Scientist: The target is a phage tail protein from Sphingobacterium: MANFLINNQDTVSAYGLHFLKGTYSQLDAMPELKDNGLSIDWASEDGTERYHGEKRFQSITYNLPCAILATSTADYEQKLRALQNFLITAGEFTLDLMGRYRRFKLSYQNMTGFNRIGNNAQFTLVLINDHPTEYFTIPA

The starting minibinder is: PEILIEKLKKMLAGYTGKPSERKKVAAAMGLDYSVSDDPEEAKEDHRVFSTMFRNNIKEQIKAAEAQ

Backbone model:
């Protein structure tokens, strides 16, 4: 059973793409508040006086540890190129975590820590969630 | 080259994929091996590492046979 889908396609079948330790904790992250509230730090008092209005939240950046697995040099090149071309051109896409029935609407920012070992690679996929207060689910 | 191929084939055939074995092999190969505390994620971590190891050894055998 597929663990992750990108735009309803199994990431393993489409790109040889696997998500590793740290992915679930990243995808559980809460957004940070935007710094547009009013607060006063009185020098003669402990703590801060704050004014609590409507809250606005920043986008969430996910750093997802990933691997590409391939069986030959040709297979590796095809999988990596397919993933790179998709990420560069896609705009906003869906990432579905099937075991948790979660859907995320994400866009590509960066690929870091790229390390190729034979016909396999490990890297961090940096994705942006511009919907920090919305919770999307997938039917069971 | 024949000695290397034999060693690699023996290593591949003897690999059981047990957690203690994966840790030893990762250290020997200089691979980053870490496993999640989440059981579902851990299952994938173990599978990916074992597949990477087997694929790397198979590729090394193939390259050595082709000279």
């Amino acid at each position: 059973m597929a663990n992750f889908l990108i735009n309803n396609q199994d990431t393993v079948s489409a790109y040889g793409l696997h998500f590793l330790k740290g992915t679930y904790s990243q995808l559980d992250a809460m957004p940070e508040l935007k710094d547009n509230g009013l607060s006063i730090d009185w020098a003669s008092e402990d703590g801060t006086e704050r004014y609590h209005g409507e809250k606005r939240f920043q986008s969430i950046t996910y750093n997802l540890p990933c691997a590409i697995l391939a069986t030959s040099t040709a297979d590796y090149e095809q999988k990596l190129r397919a993933l790179q071309n998709f990420l560069i051109t896609a705009g906003e896409f869906t990432l579905d975590l099937m075991g948790r029935y979660r859907r995320f609407k994400l866009s590509y920012q960066n690929m870091t820590g790229f390390n190729r070992i034979g016909n396999n690679a490990q890297f961090t996929l940096v994705l942006i969630n511009d919907h920090p207060t919305e919770y999307f689910t997938i039917p069971a | 080259p024949e000695i290397l191929i034999e060693k690699l084939k023996k290593m591949l055939a003897g690999y059981t994929g047990k957690p203690s074995e994966r840790k030893k092999v990762a250290a020997a190969m200089g691979l980053d091996y870490s496993v999640s505390d989440d059981p579902e994620e851990a299952k994938e971590d173990h599978r990916v590492f074992s597949t990477m190891f087997r694929n790397n050894i198979k590729e090394q055998i193939k390259a050595a046979e082709a000279q």

Colleague: All structures and binding changes here are computed by a structure prediction model, not measured.

Scientist: What does Glu40→His/Glu41→Phe/Val48→Leu do to the binder?

Colleague: Glu40 hydrogen-bonds to target Tyr24 and forms a salt bridge with Arg100. Glu41 hydrogen-bonds to the target backbone at Gly22, Thr23 and Tyr24, while Val48 rests against target His18, Leu20 and Leu69. The mutant underperforms in silico, and the model cannot place it reliably. Phenylalanine cannot replace those backbone bonds, which may matter, but any of the changes could contribute.

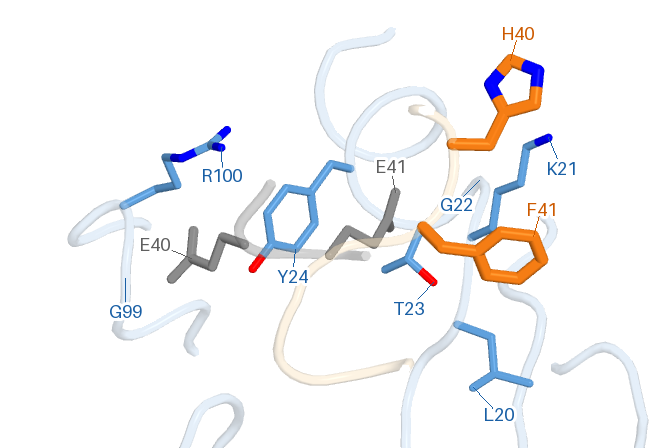
Glu41→Phe and Glu40→His are overlaid on the earlier pose near target Tyr24 and Arg100, with old side chains gray, new ones orange and target residues blue. The close-ups each come from a single predicted structure, whose polar contacts are dashed; the text counts only contacts that most of the models share.

Scientist: With the starting design still the template, what about Arg47→Tyr/Asn55→Gln?

Colleague: Both lie in helix 3, where Arg47 has no stable contact and Asn55 hydrogen-bonds to the backbone of target Ala70. Predicted affinity is higher, so this becomes the template. Tyr47 lies against target His18 and Leu69, and Gln55 reaches target Asn120 as well as Ala70. Binder Glu44 also gains a hydrogen bond to target Asn3. The ring's added packing and the longer amide's reach may both help.

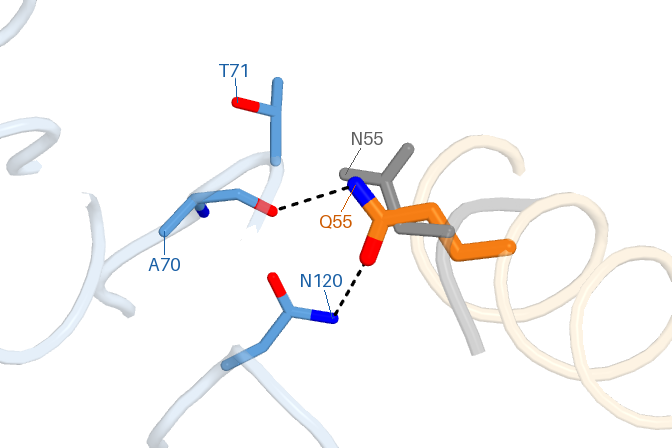
Asn55→Gln is shown with target Ala70, Thr71 and Asn120.

Scientist: And Lys7→Arg/Val35→Glu/Asp45→Asn?

Colleague: Lys7 in helix 1 makes no lasting contact, and loop residue Val35 only grazes target Lys21. Asp45 in helix 3 touches target Leu20 and Lys21, hydrogen-bonding to the latter's backbone. Predicted binding is much weaker, with no dependable pose. Moving a negative charge around Lys21 could matter, but this mutant cannot establish that.

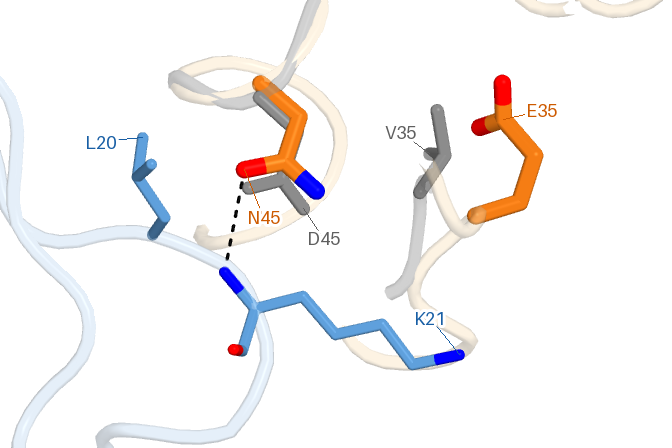
Asp45→Asn and Val35→Glu appear beside target Leu20 and Lys21.

Scientist: What if that pair comes as Tyr15→Phe/Val35→Glu/Asp45→Asn?

Colleague: Tyr15 is a loop residue without a regular target partner, and the other two start beside target Lys21 as before. Again the predicted effect is strongly negative. The placement is uncertain, so contacts offer no explanation.

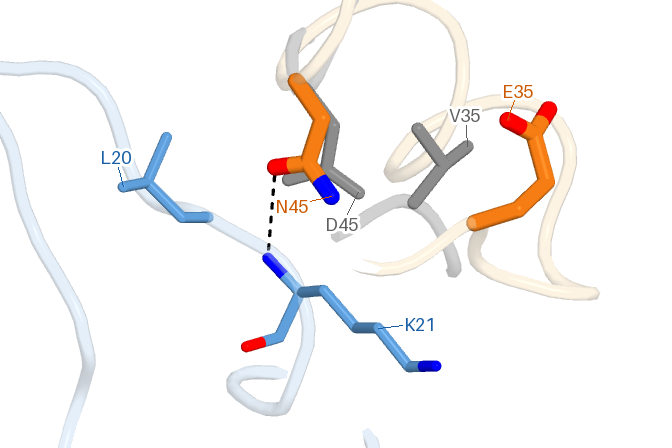
Target Leu20 and Lys21 are drawn with Asp45→Asn and Val35→Glu.

Scientist: And as Arg22→Leu/Val35→Glu/Asp45→Asn?

Colleague: Binder Arg22, in helix 2, also lacks a steady contact. This mutant outperforms the template in silico and replaces it. Asn45 keeps the bond to the backbone of target Lys21, while binder Ser34 and the backbone of Glu35 gain hydrogen bonds to that lysine. The shared pair evidently depends on its context. Leu22 stays off the target and might act through the binder's fold, though the contacts don't show how.

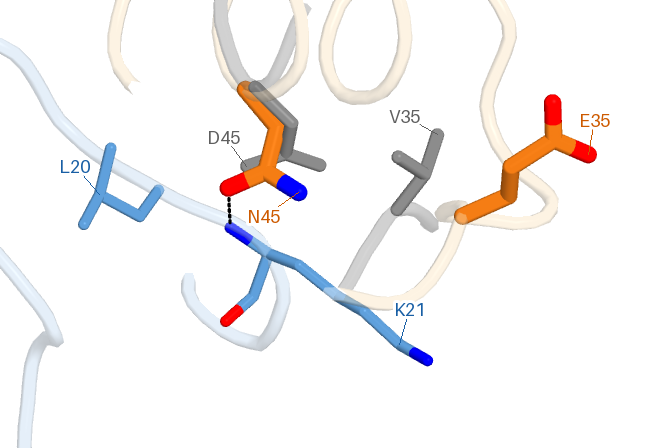
The close-up shows Asp45→Asn and Val35→Glu near target Leu20 and Lys21.

Scientist: How does Ser34→Trp/Glu41→Tyr fare?

Colleague: Loop residue Ser34 has that new bond to target Lys21. Glu41, besides its backbone bonds, nestles against target Leu20, Lys21 and Tyr24. Predicted affinity is far lower, and no clear pose emerges. Bulky rings probably fit poorly where smaller polar groups made close hydrogen bonds.

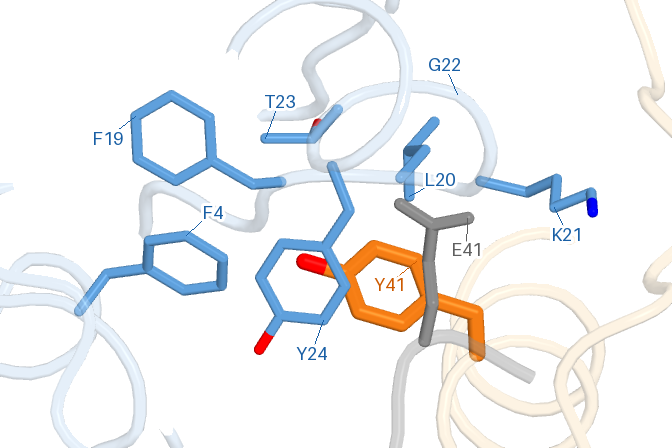
Glu41→Tyr is shown with target Phe4 and Phe19 through Tyr24.

Scientist: What about Glu41→Ser/Val48→Met/Phe49→Ile?

Colleague: All three sit in helix 3 and touch target Leu20, with Val48 also meeting His18 and Leu69. The mutant underperforms badly in silico and has no trustworthy placement. Serine is probably too short to span Glu41's backbone partners, and the other changes may disturb the hydrophobic fit.

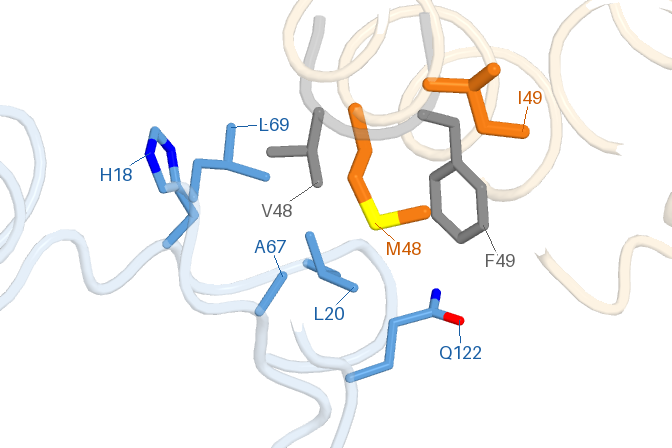
Val48→Met and Phe49→Ile appear with target His18, Leu20 and Leu69.

Scientist: What happens with Lys24→Ile/Asn45→Thr?

Colleague: Binder Lys24 in helix 2 has no persistent contact, while Asn45 leans on target Lys21 and bonds to its backbone. Predicted binding is stronger, and both changes enter the template. Thr45 keeps the hydrogen bond without the packing, and Ile24 remains off the target. No new contact explains the gain, though either residue might steady the binder's own shape.

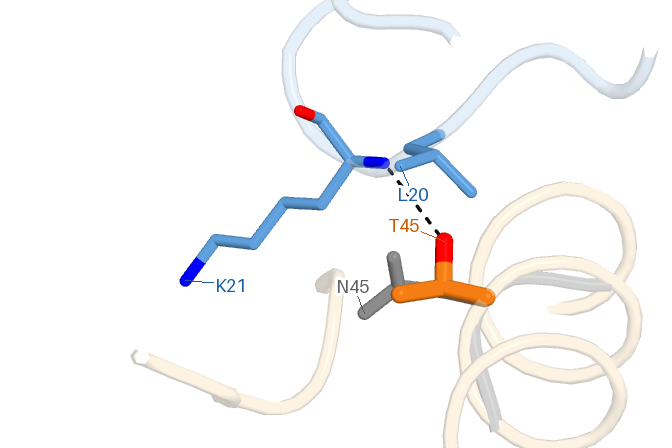
Asn45→Thr is drawn beside target Leu20 and Lys21.

Scientist: And Glu41→Leu/Gln55→Ile?

Colleague: Glu41 holds the target backbone from Gly22 to Tyr24, and Gln55 bonds to target Ala70 and Asn120. The predicted effect is large and negative. Leu41 touches target Phe4, Leu20, Lys21, Thr23 and Tyr24 without hydrogen bonds, and Ile55 merely brushes Asn120. Binder residues 34 to 36 release target Lys21, while Met29, Leu31 and Asp32 gain contacts around target Ile117 and Gln122. Extra packing apparently cannot repay the lost polar bonds.

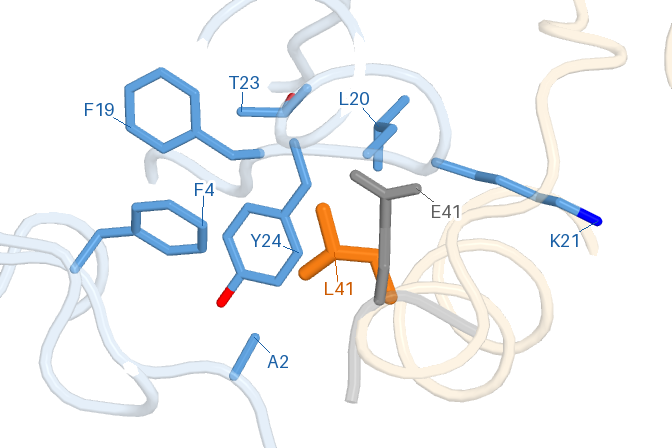
Glu41→Leu is shown among target Phe4, Leu20, Lys21, Thr23 and Tyr24.

Scientist: What does Glu41→Tyr/Glu44→Leu give?

Colleague: One helical turn from Glu41 and its backbone bonds, Glu44 hydrogen-bonds to target Asn3 and His18. Predicted binding is far weaker. The model settles on no pose, plausibly because two neighboring polar anchors disappear together.

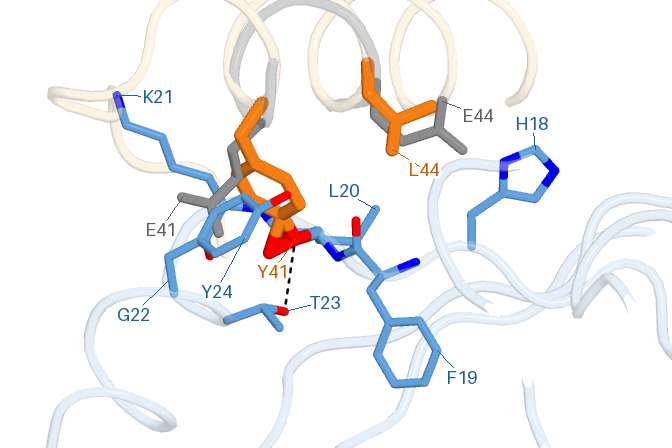
Glu41→Tyr and Glu44→Leu appear with target His18 through Tyr24.

Scientist: How about Glu35→Arg/Asp38→Asn, in the loop?

Colleague: Glu35 bonds to target Lys21 through its own backbone. Asp38 rests on target Tyr24 and pairs with the charge of Arg100. Predicted affinity is lower. Arg35 keeps the backbone bond and Asn38 still meets Tyr24, but the salt bridge is gone. That loss is a likely cause, although a positive charge near Lys21 may also hurt.

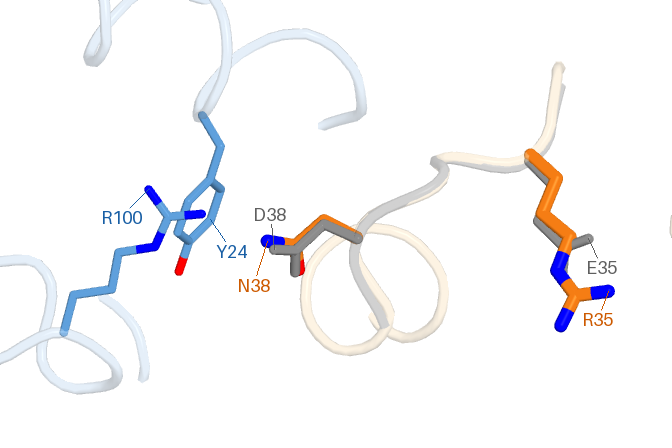
Asp38→Asn and Glu35→Arg are shown with target Tyr24 and Arg100.

Scientist: And Ile24→Glu/Glu35→Val/Gln55→Ser?

Colleague: Binder Ile24 has no stable target partner, Glu35 bonds to target Lys21, and Gln55 links target Ala70 and Asn120. Predicted affinity is essentially unchanged, so the template stays. Val35 retains the backbone bond, which needs no particular side chain, and Ser55 keeps only Asn120. Binder Met29 and Met52 now meet target Ile117, and Thr45 settles against target Lys21, perhaps offsetting the lost Ala70 bond.

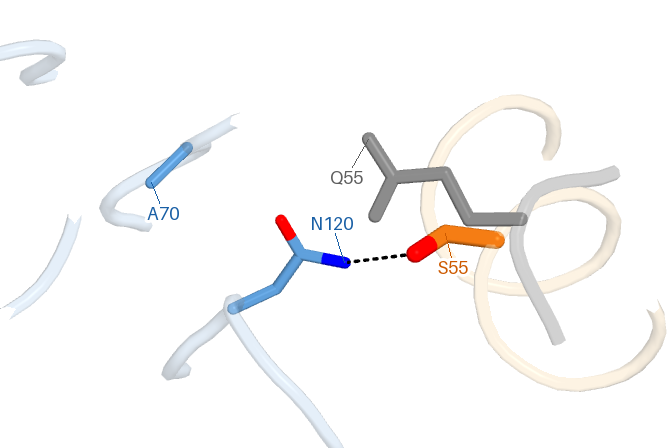
Gln55→Ser is drawn with target Ala70 and Asn120.

Scientist: What follows from Leu22→Phe/Thr45→Ser?

Colleague: Binder Leu22 makes no regular contact, and Thr45 bonds to the backbone of target Lys21. In silico, the mutant underperforms by a wide margin and lacks a reliable pose. Serine keeps a hydroxyl, so the cause is unclear. Threonine's methyl may orient that group, or phenylalanine may strain the binder's fold.

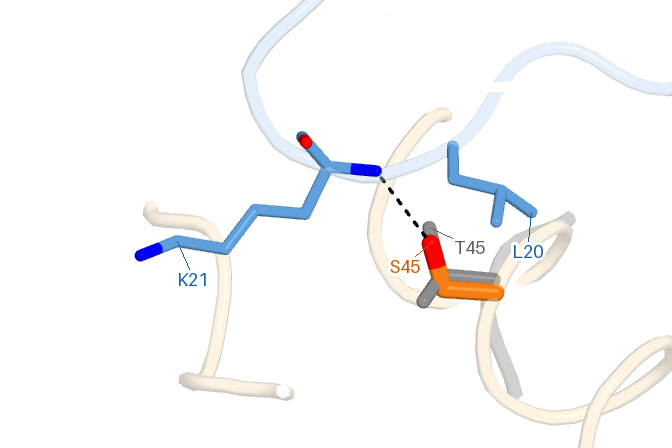
Thr45→Ser appears next to target Leu20 and Lys21.

Scientist: What about Glu35→Arg/Val48→Thr/Gln55→Lys?

Colleague: Glu35 and Gln55 bond to target Lys21 and to Ala70 and Asn120, respectively, while Val48 covers target His18, Leu20 and Leu69. Predicted affinity is much lower, and the pose is unresolved. Threonine has valine's shape but brings a hydroxyl to a largely hydrophobic patch, which may be costly. The two new positive charges are also suspects.

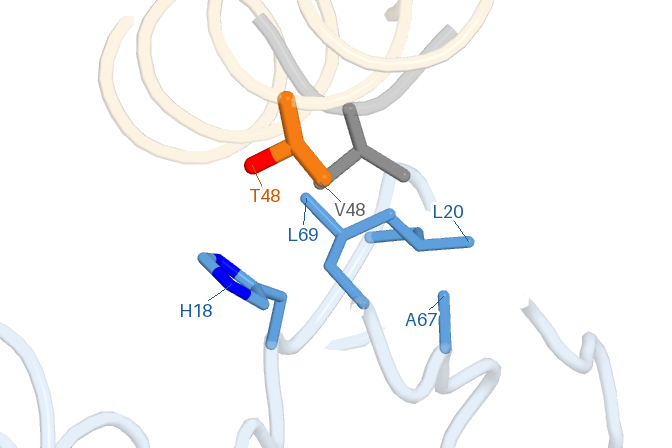
Val48→Thr is overlaid on the earlier pose with target His18, Leu20, Ala67 and Leu69.

Scientist: And Glu41→Ile/Gln55→Leu?

Colleague: Both existing side chains bond to the target backbone, Glu41 at Gly22 to Tyr24 and Gln55 at Ala70. The predicted effect is sharply negative, with no convincing placement. Hydrocarbon side chains cannot make those bonds, so this probably repeats the problem of Glu41→Leu/Gln55→Ile.

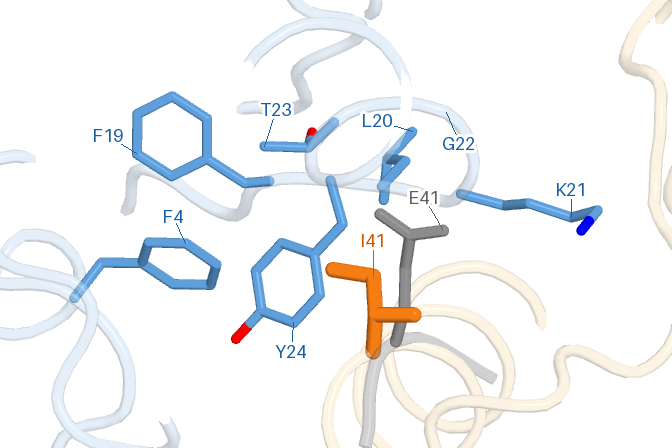
Glu41→Ile is shown near target Phe4 and Phe19 through Tyr24.

Scientist: How does Asp38→Ser/Glu41→Val compare?

Colleague: Both acids touch target Tyr24, and Asp38 also pairs with target Arg100. Predicted binding is much weaker than the template's. The new contacts are uncertain, but the changes presumably remove the salt bridge and Glu41's backbone bonds at once.

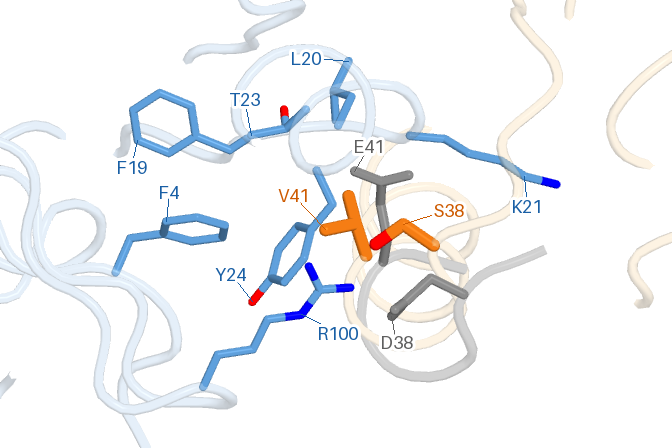
Glu41→Val and Asp38→Ser appear with target Lys21, Thr23, Tyr24 and Arg100.

Scientist: What does Leu31→Ile/Met52→Asn do?

Colleague: Loop residue Leu31 leans on target Ile117, and Met52 in helix 3 lies against target Leu69 and Asn120. The mutant greatly underperforms in silico and cannot be placed with confidence. Short, polar asparagine may leave Leu69 poorly covered, and isoleucine's different branching may fit Ile117 less well.

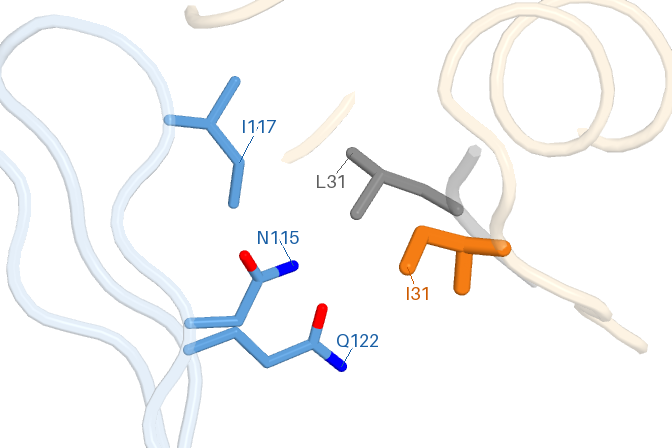
Leu31→Ile is overlaid on the earlier pose beside target Asn115, Ile117 and Gln122.

Scientist: And Ser34→Trp/Thr45→Ile?

Colleague: Ser34 and Thr45 both hydrogen-bond to target Lys21, Thr45 to its backbone. Predicted affinity is far lower, without a well-defined pose. Losing both hydroxyls while adding bulk probably disrupts the fit around that lysine.

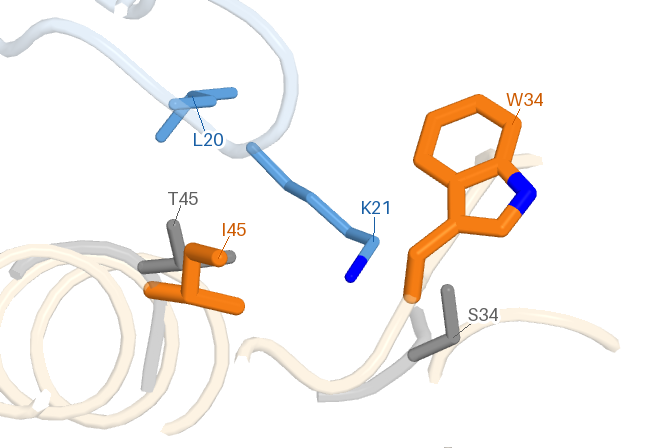
Ser34→Trp and Thr45→Ile are drawn with target Leu20 and Lys21.

Scientist: Which design comes out best overall?

Colleague: The current template, whose predicted binding is far stronger than the starting design's, with a confidently modelled interface. It carries Arg22→Leu/Lys24→Ile/Val35→Glu/Asp45→Thr/Arg47→Tyr/Asn55→Gln, giving this sequence: PEILIEKLKKMLAGYTGKPSELKIVAAAMGLDYSESDDPEEAKETHYVFSTMFRQNIKEQIKAAEAQ

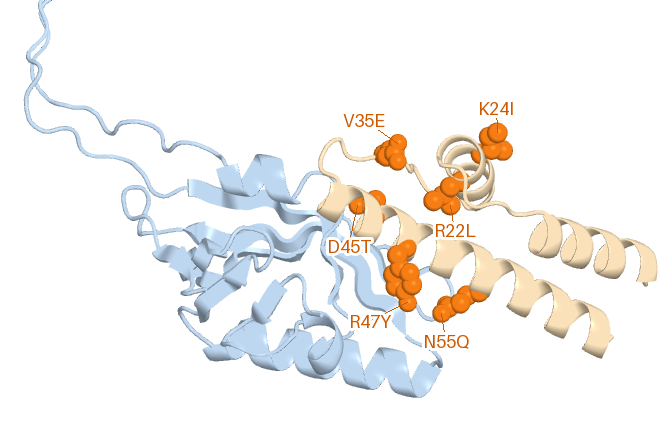
The whole final complex shows the target in pale blue and the binder in pale orange, with side chains that differ from the start as orange spheres.

Scientist: So what does this target want from a binder?

Colleague: The predictions favor polar anchors beside a fitted hydrophobic patch, supplied by helix 3 and the preceding loop. Since the changes came in groups, individual roles are inferred. The most consistent signal is glutamate at binder position 41, bonding to the target backbone from Gly22 to Tyr24, as every mutant replacing it underperforms in silico. The favored design also has acids at 38 for target Arg100, at 40 for Tyr24, and at 44 for Asn3 and His18. Target Lys21 is held by binder Ser34, the backbone at 35 and a compact hydrogen-bonding residue at 45, where threonine serves, as do aspartate and asparagine in some settings.

For packing, the predictions favor binder Tyr47, Val48, Phe49, Thr51 and Met52 over target His18, Leu20 and Leu69, with binder Leu31 on Ile117. Position 55 suits a neutral polar side chain reaching target Ala70 or Asn120. They disfavor combinations that trade polar anchors for bulky or greasy groups, remove the acid at 38, or put polar residues at 48 or 52.